Target, the bacterial chaperone Skp: MKWNKSLLVKLPLCIALLSIAGCDQMGLSQQKIAYVNMAKILETSPIGKQEQEWGEKVKDVLVKASTDAQATYANIPADQQQKAREADAMTLNRQWDIERSSARVKSVKAIVAVVETYRTGNKIDLVLDSSQVVASNPANDISQQIITQLANTRVDYGKLPEVVVNKQMGKTEIEPKSMEPK

Starting minibinder, 73 residues: QSSDDIFYLELALHAFDDPEIRKIAKEYIKELKEEGSSGSKKEILEEFFARLDPEKREKAKRQLAAGFFSLLQ

The two are predicted to dock like this:
Amino acid sequence: MKWNKSLLVKLPLCIALLSIAGCDQMGLSQQKIAYVNMAKILETSPIGKQEQEWGEKVKDVLVKASTDAQATYANIPADQQQKAREADAMTLNRQWDIERSSARVKSVKAIVAVVETYRTGNKIDLVLDSSQVVASNPANDISQQIITQLANTRVDYGKLPEVVVNKQMGKTEIEPKSMEPK
Amino acid sequence: QSSDDIFYLELALHAFDDPEIRKIAKEYIKELKEEGSSGSKKEILEEFFARLDPEKREKAKRQLAAGFFSLLQ
Repeated sequence: MKWNKSLLVKLPLCIALLSIAGCDQMGLSQQKIAYVNMAKILETSPIGKQEQEWGEKVKDVLVKASTDAQATYANIPADQQQKAREADAMTLNRQWDIERSSARVKSVKAIVAVVETYRTGNKIDLVLDSSQVVASNPANDISQQIITQLANTRVDYGKLPEVVVNKQMGKTEIEPKSMEPK
Repeated sequence: QSSDDIFYLELALHAFDDPEIRKIAKEYIKELKEEGSSGSKKEILEEFFARLDPEKREKAKRQLAAGFFSLLQ
């Protein structure tokens, strides 16, 4: 009975078709990509509010330091007063820049931690910041989901700066912070 | 954003011993707070300096040079 040769010839072709279609049927080789709008998350999420509130506490410390320093310049020789003013302005402005940048780093770390949890839980291979995306499908934007998952996230911004104003020398100094956890 | 960047100029008042420079800075800070400016730290300071006469501008820049060097580049 050799009339089934047409069936034998068709079996290799069916196998080859199944092998090609198997990649599409499994879908396991496709990368899943999402993106987040970090600027939007930083602006509109509970993290943005926490960072702003902490920033106001820093500003209050620096304003008090500025007020205290302003009262000291009359206590030093007149020809030294302007250099003391300039040094203090530099110290306070640099400290504000440091504190603002440090807070932003901590906010971003907290957001990235939530993004990583979301990525793994949803089997996403890669999450890009929307600033790196030239064109995209809006369905791949997970920003709102991340904002929702941030609702109960608390950020530890660390310690407020300590400013020492030396009334006799007209010198303002920032005390080194103690070592922070983690 | 803009409230944080305005704060650099508020601290900068501290360095100016010239009453006219301080007056112009205070007036500009008031405008920024009332209008809700969105300017960056650099843009805020550049506009402030532009409001000063050339001689006072160079004085104000020298008084802030070390603290604002990156802004003036």

The site lies on Skp's helices. The binder's first helix lays Phe7, Tyr8 and Leu11 against a patch around Skp's Leu62, Val63, Leu92 and Trp96, while its Asp4 and Asp5 pair with Skp's Lys59 and Arg100. Farther along, binder His14 reaches Skp's Ser66 and Tyr73.

All structures and outcomes here are computed, not measured, and real binding may differ. Each mutant is compared with its parent, the best design so far.

## Mutant 1

Problem: Briefly, how does Gln1Tyr/Asp4Asn/Phe68Met change predicted binding?

Solution: It leaves binding about as is, so the parent stays. In helix 1, Asn4 trades aspartate's salt bridge to Skp's Lys59 for a hydrogen bond and gives up Trp96 and Arg100. Loop residue 68 leaves Skp's Asn93 and just grazes Met90, while position 1 makes no lasting contact. These contacts seem dispensable, though the swaps could offset one another.

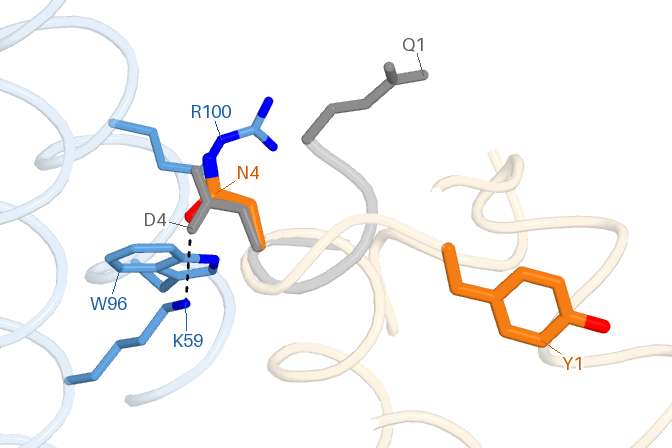
Asp4Asn and Gln1Tyr, with old side chains in gray, new ones in orange, and Skp's Lys59, Trp96 and Arg100 in blue. Here and below, any dashes link polar atoms that lie close in one sampled model; the description keeps to bonds found in a majority of the models.

## Mutant 2

Problem: Is Leu11Asn bad news for predicted binding?

Solution: Yes, very bad news. Leu11 in helix 1 packs against Skp's Leu92 and Asn93, and with asparagine the binder has no reliable placement. A polar amide probably cannot replace leucine's greasy surface here.

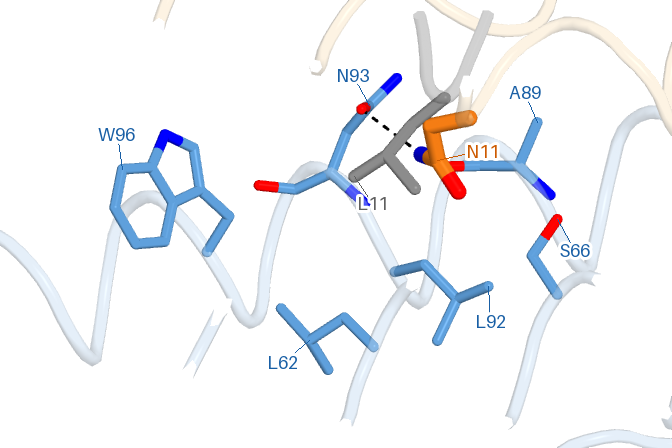
Leu11Asn near Skp's Leu92, Asn93 and Trp96.

## Mutant 3

Problem: Is Skp expected to be held more firmly with Phe7Trp?

Solution: No, far less firmly. Phe7 in helix 1 nestles among Skp's Lys59, Leu62, Val63 and Trp96, whereas the mutant finds no convincing fit. Tryptophan is also aromatic, so its greater bulk is the likely trouble.

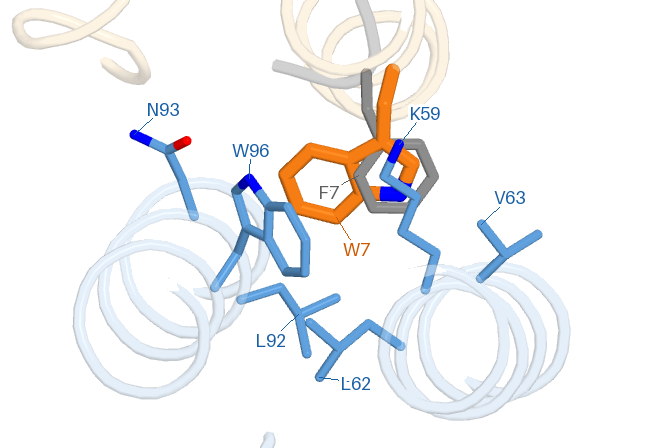
Phe7Trp among Skp's Lys59, Leu62, Val63 and Trp96.

## Mutant 4

Problem: What happens to modelled binding with Gly67Arg?

Solution: It gets weaker. Gly67 in helix 4 brushes Skp's Met90, and with arginine the binder's position becomes uncertain. A long, charged side chain may be hard to accommodate so close to that methionine.

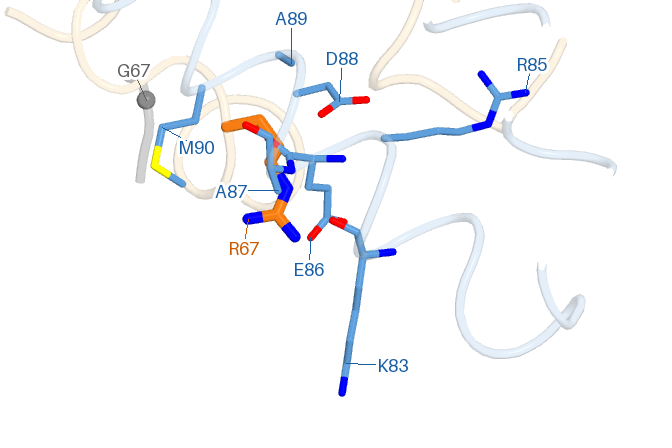
Gly67Arg laid onto the parent's pose, near Skp's Glu86, Ala89 and Met90.

## Mutant 5

Problem: In what direction, if any, does Phe68Trp move predicted binding?

Solution: Upward, and this mutant becomes the parent. Both rings rest on Skp's Asn93 from the loop after helix 4, and binder His14 now also meets Skp's Arg85. The broader ring may settle the binder slightly differently, though the contacts explain little of the gain.

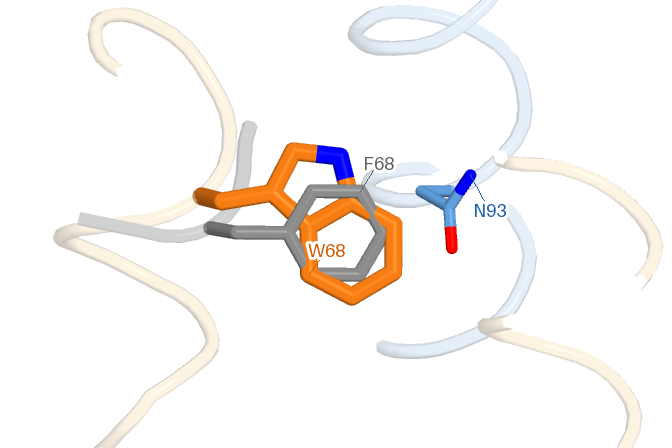
Phe68Trp beside Skp's Asn93.

## Mutant 6

Problem: What does Phe7Trp do to computed binding now that Trp68 is present?

Solution: It erodes binding severely again. Phenylalanine's fit against Skp's Lys59, Leu62, Val63 and Trp96 gives way to no dependable arrangement. The change at 68 apparently makes no extra room at 7.

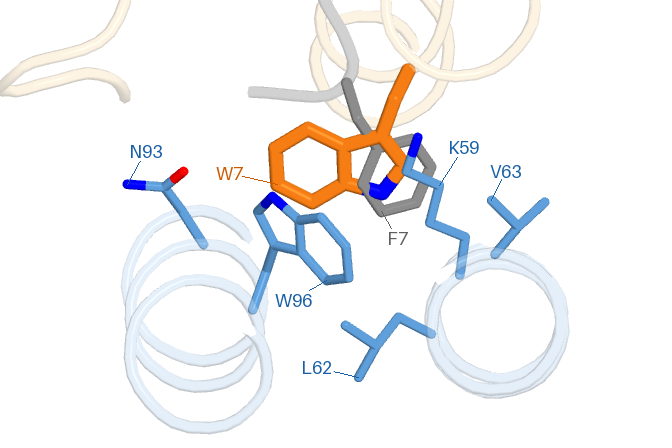
Phe7Trp in the new parent, near Skp's Leu62, Val63 and Trp96.

## Mutant 7

Problem: Does His14Pro spell trouble for predicted binding?

Solution: Yes, serious trouble. His14, late in helix 1, hydrogen-bonds to Skp's Ser66 and Tyr73 and packs against neighbors including Gln70, Arg85 and Ala89. The mutant cannot be placed with confidence. Proline lacks histidine's polar groups and constrains the backbone, and this parent seems to have nothing to compensate.

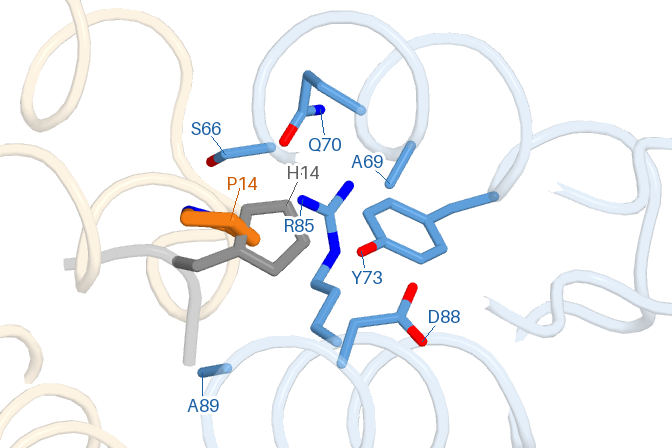
His14Pro near Skp's Ser66, Tyr73, Arg85 and Ala89.

## Mutant 8

Problem: Does Ala12Ser give a firmer modelled grip than the parent's?

Solution: No, a looser one. Ala12 in helix 1 skims Skp's Asn93, and serine skims Ala89 too. Binder Tyr8 and His14 gain hydrogen bonds, but Ser3 loses its bond to Skp's Lys59 and Asp4 its backbone bond to Trp96. Serine's weaker liking for helices may contribute, as the contacts give no clear verdict.

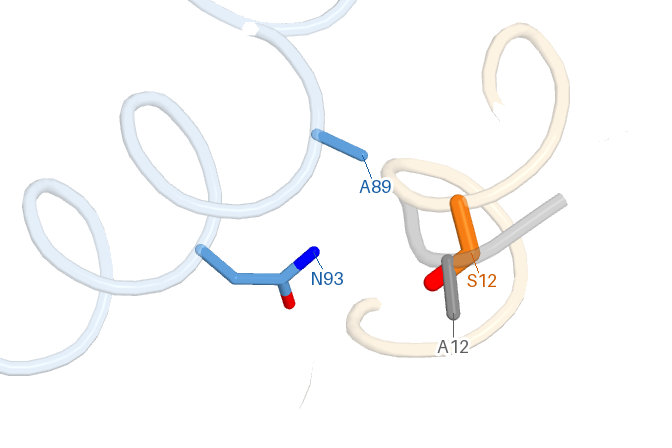
Ala12Ser beside Skp's Ala89 and Asn93.

## Mutant 9

Problem: What becomes of predicted binding if we go with Leu11Pro?

Solution: It gets much weaker. Leucine's packing on Skp's Leu92 and Asn93 is replaced by no credible docking. Like asparagine, proline lacks leucine's nonpolar reach, and it probably distorts helix 1 as well.

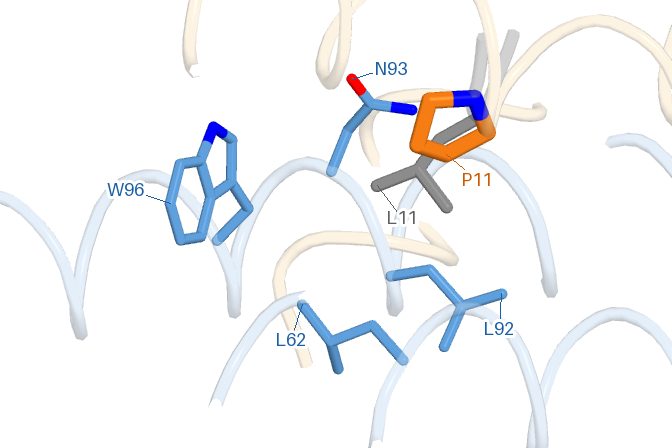
Leu11Pro laid onto the parent's pose, near Skp's Leu92, Asn93 and Trp96.

## Mutant 10

Problem: Which way, if any, does His14Pro/Ala66Lys/Gly67Val shift computed binding?

Solution: Upward, and all three swaps are carried forward. In helix 4, Lys66 forms a salt bridge with Skp's Glu86 where alanine had no steady partner. Val67 covers Skp's Glu86, Ala89 and Met90, offering a compact nonpolar surface that glycine lacks.

Pro14 gives up histidine's hydrogen bonds but rests on Skp's Tyr73 and makes a backbone hydrogen bond to Arg85. Binder Leu11 gains Skp's Trp96, while Asp4 loses its bridge to Lys59. Since proline alone does badly, the helix 4 swaps plausibly compensate for it, but no single swap can be credited.

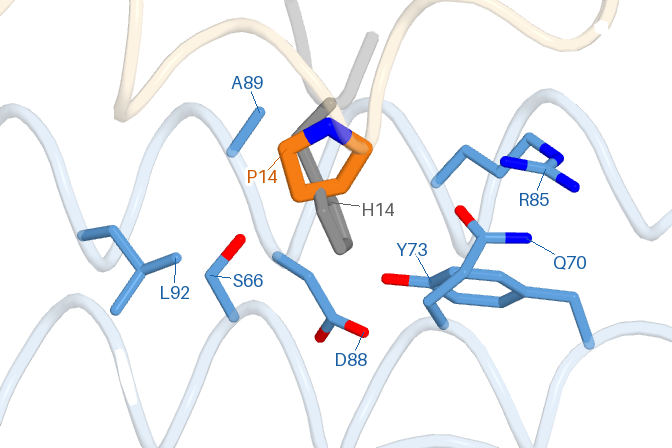
His14Pro near Skp's Tyr73, Arg85 and Ala89.

## Mutant 11

Problem: How does Leu45Val affect predicted binding?

Solution: It boosts binding, and Val45 joins the parent. Neither side chain at this helix 3 position keeps any contact with Skp, so the interface offers no explanation. An effect on the binder's own packing is possible.

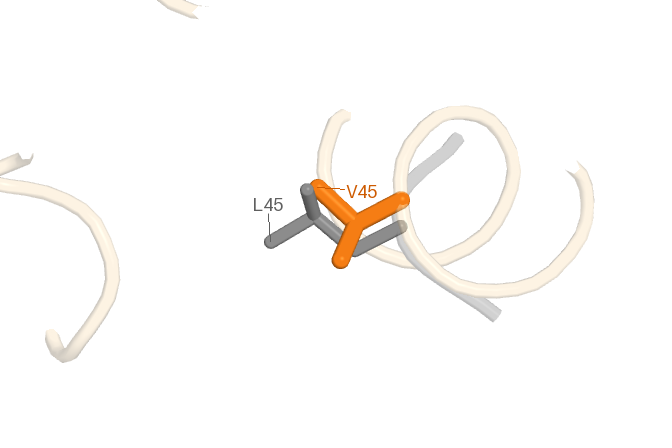
Leu45Val, with no Skp residue close enough to draw.

## Mutant 12

Problem: Is Tyr8Lys/Glu10Gln/Asp53Pro bad news for modelled binding?

Solution: No, neither good nor bad, and the parent stays. Tyr8 packs on Skp's Asn93, Trp96 and Asp97 and hydrogen-bonds to Asp97 and Arg100. Lysine instead bonds to Asn93 and forms a salt bridge with Asp97, perhaps making up for the lost ring. Position 10 in helix 1 still grazes Skp's Val63, and loop position 53 has no steady partner. Elsewhere, binder Ser3 and Asp4 gain hydrogen bonds, while Phe69 leaves Skp's Met90 and Asn93.

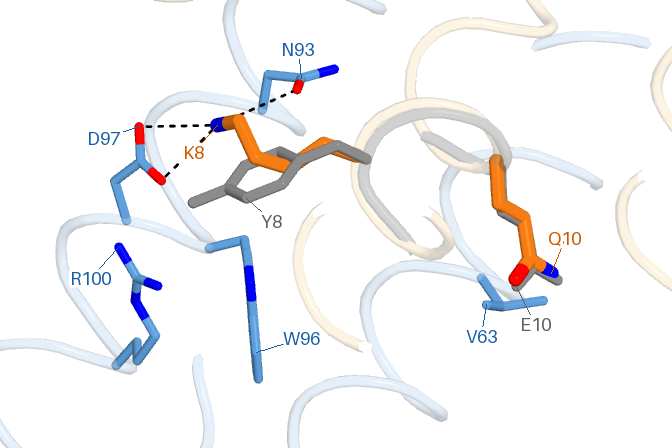
Tyr8Lys and Glu10Gln near Skp's Val63, Asn93, Trp96 and Asp97.

## Mutant 13

Problem: Is Skp predicted to be bound more firmly with Lys66Ala/Val67Gly/Trp68Phe?

Solution: No, much less firmly. Ala66 touches Skp's Glu86 but cannot pair with its charge, and Gly67 keeps only glancing contact with Glu86 and Met90. Phe68 packs on Skp's Ala89 and Asn93, where tryptophan by now only brushes Asn93, but binder Phe69 loses Met90 and Asn93. Restoring these starting residues while keeping Pro14 supports the idea that proline needs help from this region.

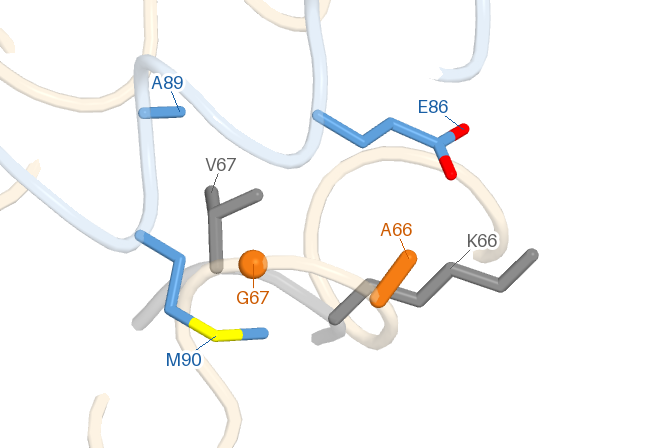
Val67Gly and Lys66Ala facing Skp's Glu86, Ala89 and Met90.

## Mutant 14

Problem: What happens to computed binding with Ser37Ala?

Solution: Nothing really; it is roughly unchanged, and Ser37 stays. This loop position has no lasting contact with Skp in either form, so the hydroxyl seems to matter little.

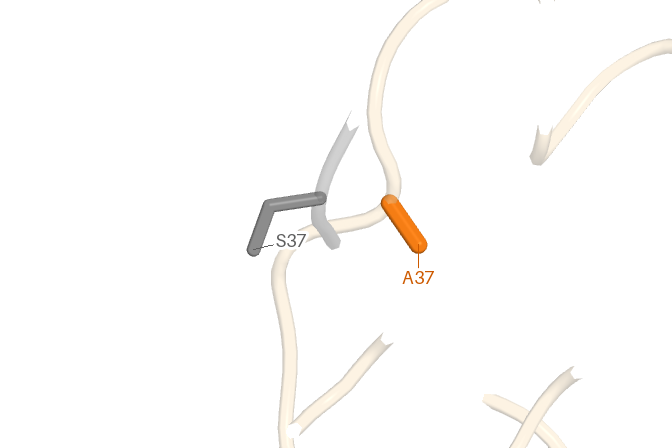
Ser37Ala, with no Skp residue near enough to show.

## Mutant 15

Problem: In what direction, if any, does Lys66Leu take predicted binding?

Solution: Downward. Leucine packs against Skp's Glu86 and Met90 but forfeits the salt bridge to Glu86. Binder Val67 also loses its backbone hydrogen bond to Skp's Asn93, and Phe69 leaves Met90. Added packing by Leu11 does not make up the difference, which suggests that positive charge at 66 is worth more than nonpolar bulk.

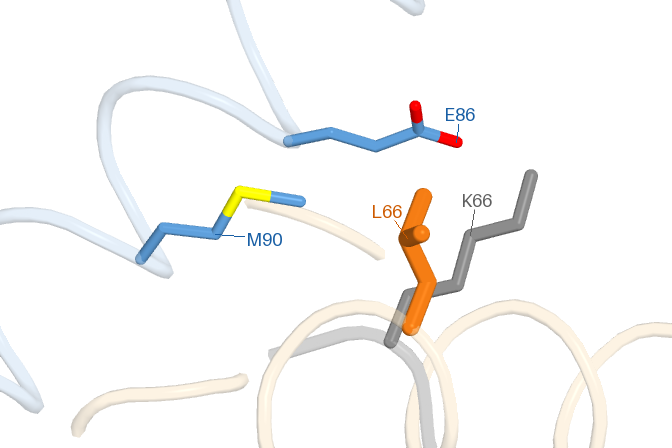
Lys66Leu beside Skp's Glu86 and Met90.

## Mutant 16

Problem: How does Glu10Gln on its own change modelled binding?

Solution: It erodes binding sharply. Both side chains merely graze Skp's Val63. Binder Asp4 regains its bridge to Skp's Lys59, but Phe16 loses a backbone hydrogen bond to Arg85, and Phe69 leaves Met90 and Asn93. The contacts do not explain so large a drop. Mutant 12 tolerates the same swap and the same Phe69 losses, so the effect appears to depend on context.

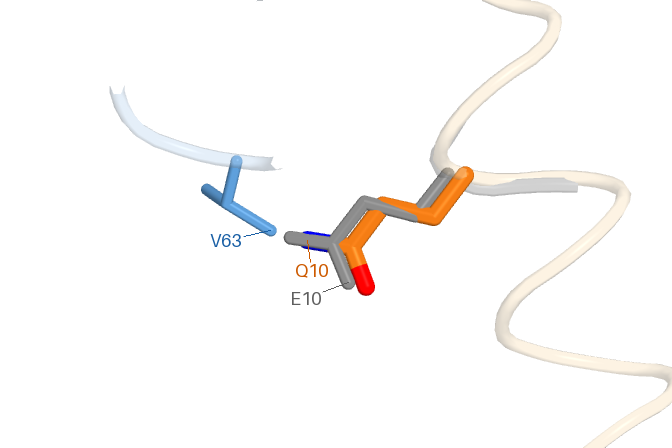
Glu10Gln beside Skp's Val63.

## Mutant 17

Problem: Does Tyr8Met/Leu11Glu/Phe69Met bode ill for predicted binding?

Solution: Yes, binding falls steeply. In the parent, Tyr8 hydrogen-bonds to Skp's Asp97 and Arg100, Leu11 lies on Leu92 and Trp96, and loop residue Phe69 covers Met90, Asn93 and Arg94. The mutant has no trustworthy pose. A charge in leucine's nonpolar seat is a likely cause, but the loss of the aromatic rings may share the blame.

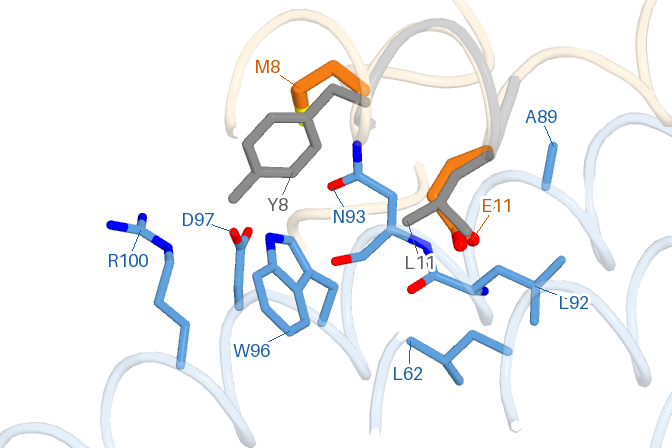
Tyr8Met and Leu11Glu laid onto the parent's pose, near Skp's Leu92, Trp96 and Asp97.

## Mutant 18

Problem: Would Phe7Asp/Leu11Lys/Lys66Asn be expected to hold Skp more firmly than the parent does?

Solution: No, far less firmly, and no reliable complex emerges. Charged residues replace the side chains that cover Skp's Leu62, Val63, Leu92 and Trp96, and asparagine cannot form lysine's salt bridge with Glu86. Each swap could plausibly hurt, but their shares cannot be separated.

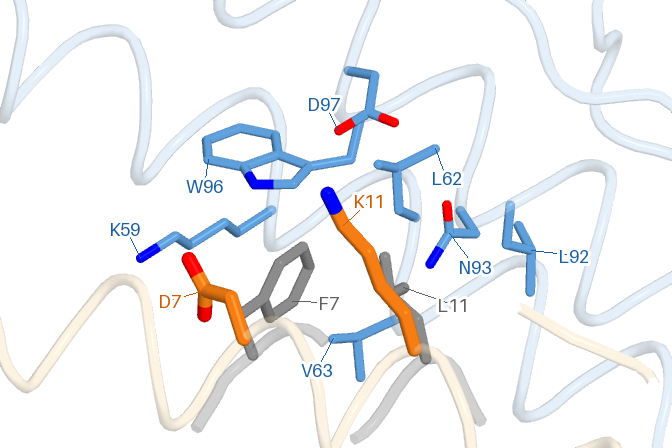
Phe7Asp and Leu11Lys laid onto the parent's pose, near Skp's Leu62, Val63, Leu92 and Trp96.

## The resulting design

The best design is mutant 11, which carries His14Pro/Leu45Val/Ala66Lys/Gly67Val/Phe68Trp. It is predicted to bind far better than the starting binder, with a confidently modelled interface.

Its sequence: QSSDDIFYLELALPAFDDPEIRKIAKEYIKELKEEGSSGSKKEIVEEFFARLDPEKREKAKRQLAKVWFSLLQ

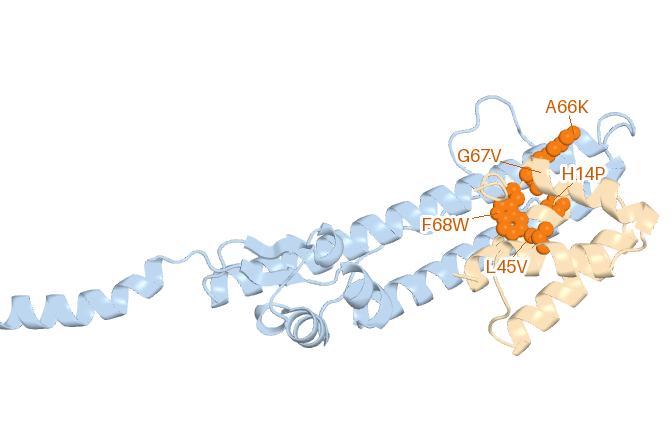
The final complex, with Skp in pale blue, the binder in pale orange and the changed side chains as orange spheres.

## What Skp wants from a binder

The predictions favor a nonpolar core on helix 1: phenylalanine at 7 against Skp's Lys59, Leu62, Val63 and Trp96, and leucine at 11 against Leu92 and Trp96. Position 8 suits a side chain that can bond with Skp's Asp97, either tyrosine or, in one combination, lysine.

They also favor a second foothold around helix 4, with a positive charge at 66 for Skp's Glu86, compact valine at 67 over Ala89 and Met90, and Phe69 along Met90, Asn93 and Arg94. Proline at 14 does well only alongside Lys66 and Val67. Trp68 and Val45 are preferred for reasons the contacts leave unclear.

The predictions argue against tryptophan at 7, polar residues or proline at 11, serine at 12, leucine at 66, arginine at 67 and a lone glutamine swap at 10. They also show that a swap's effect can depend heavily on the swaps that accompany it.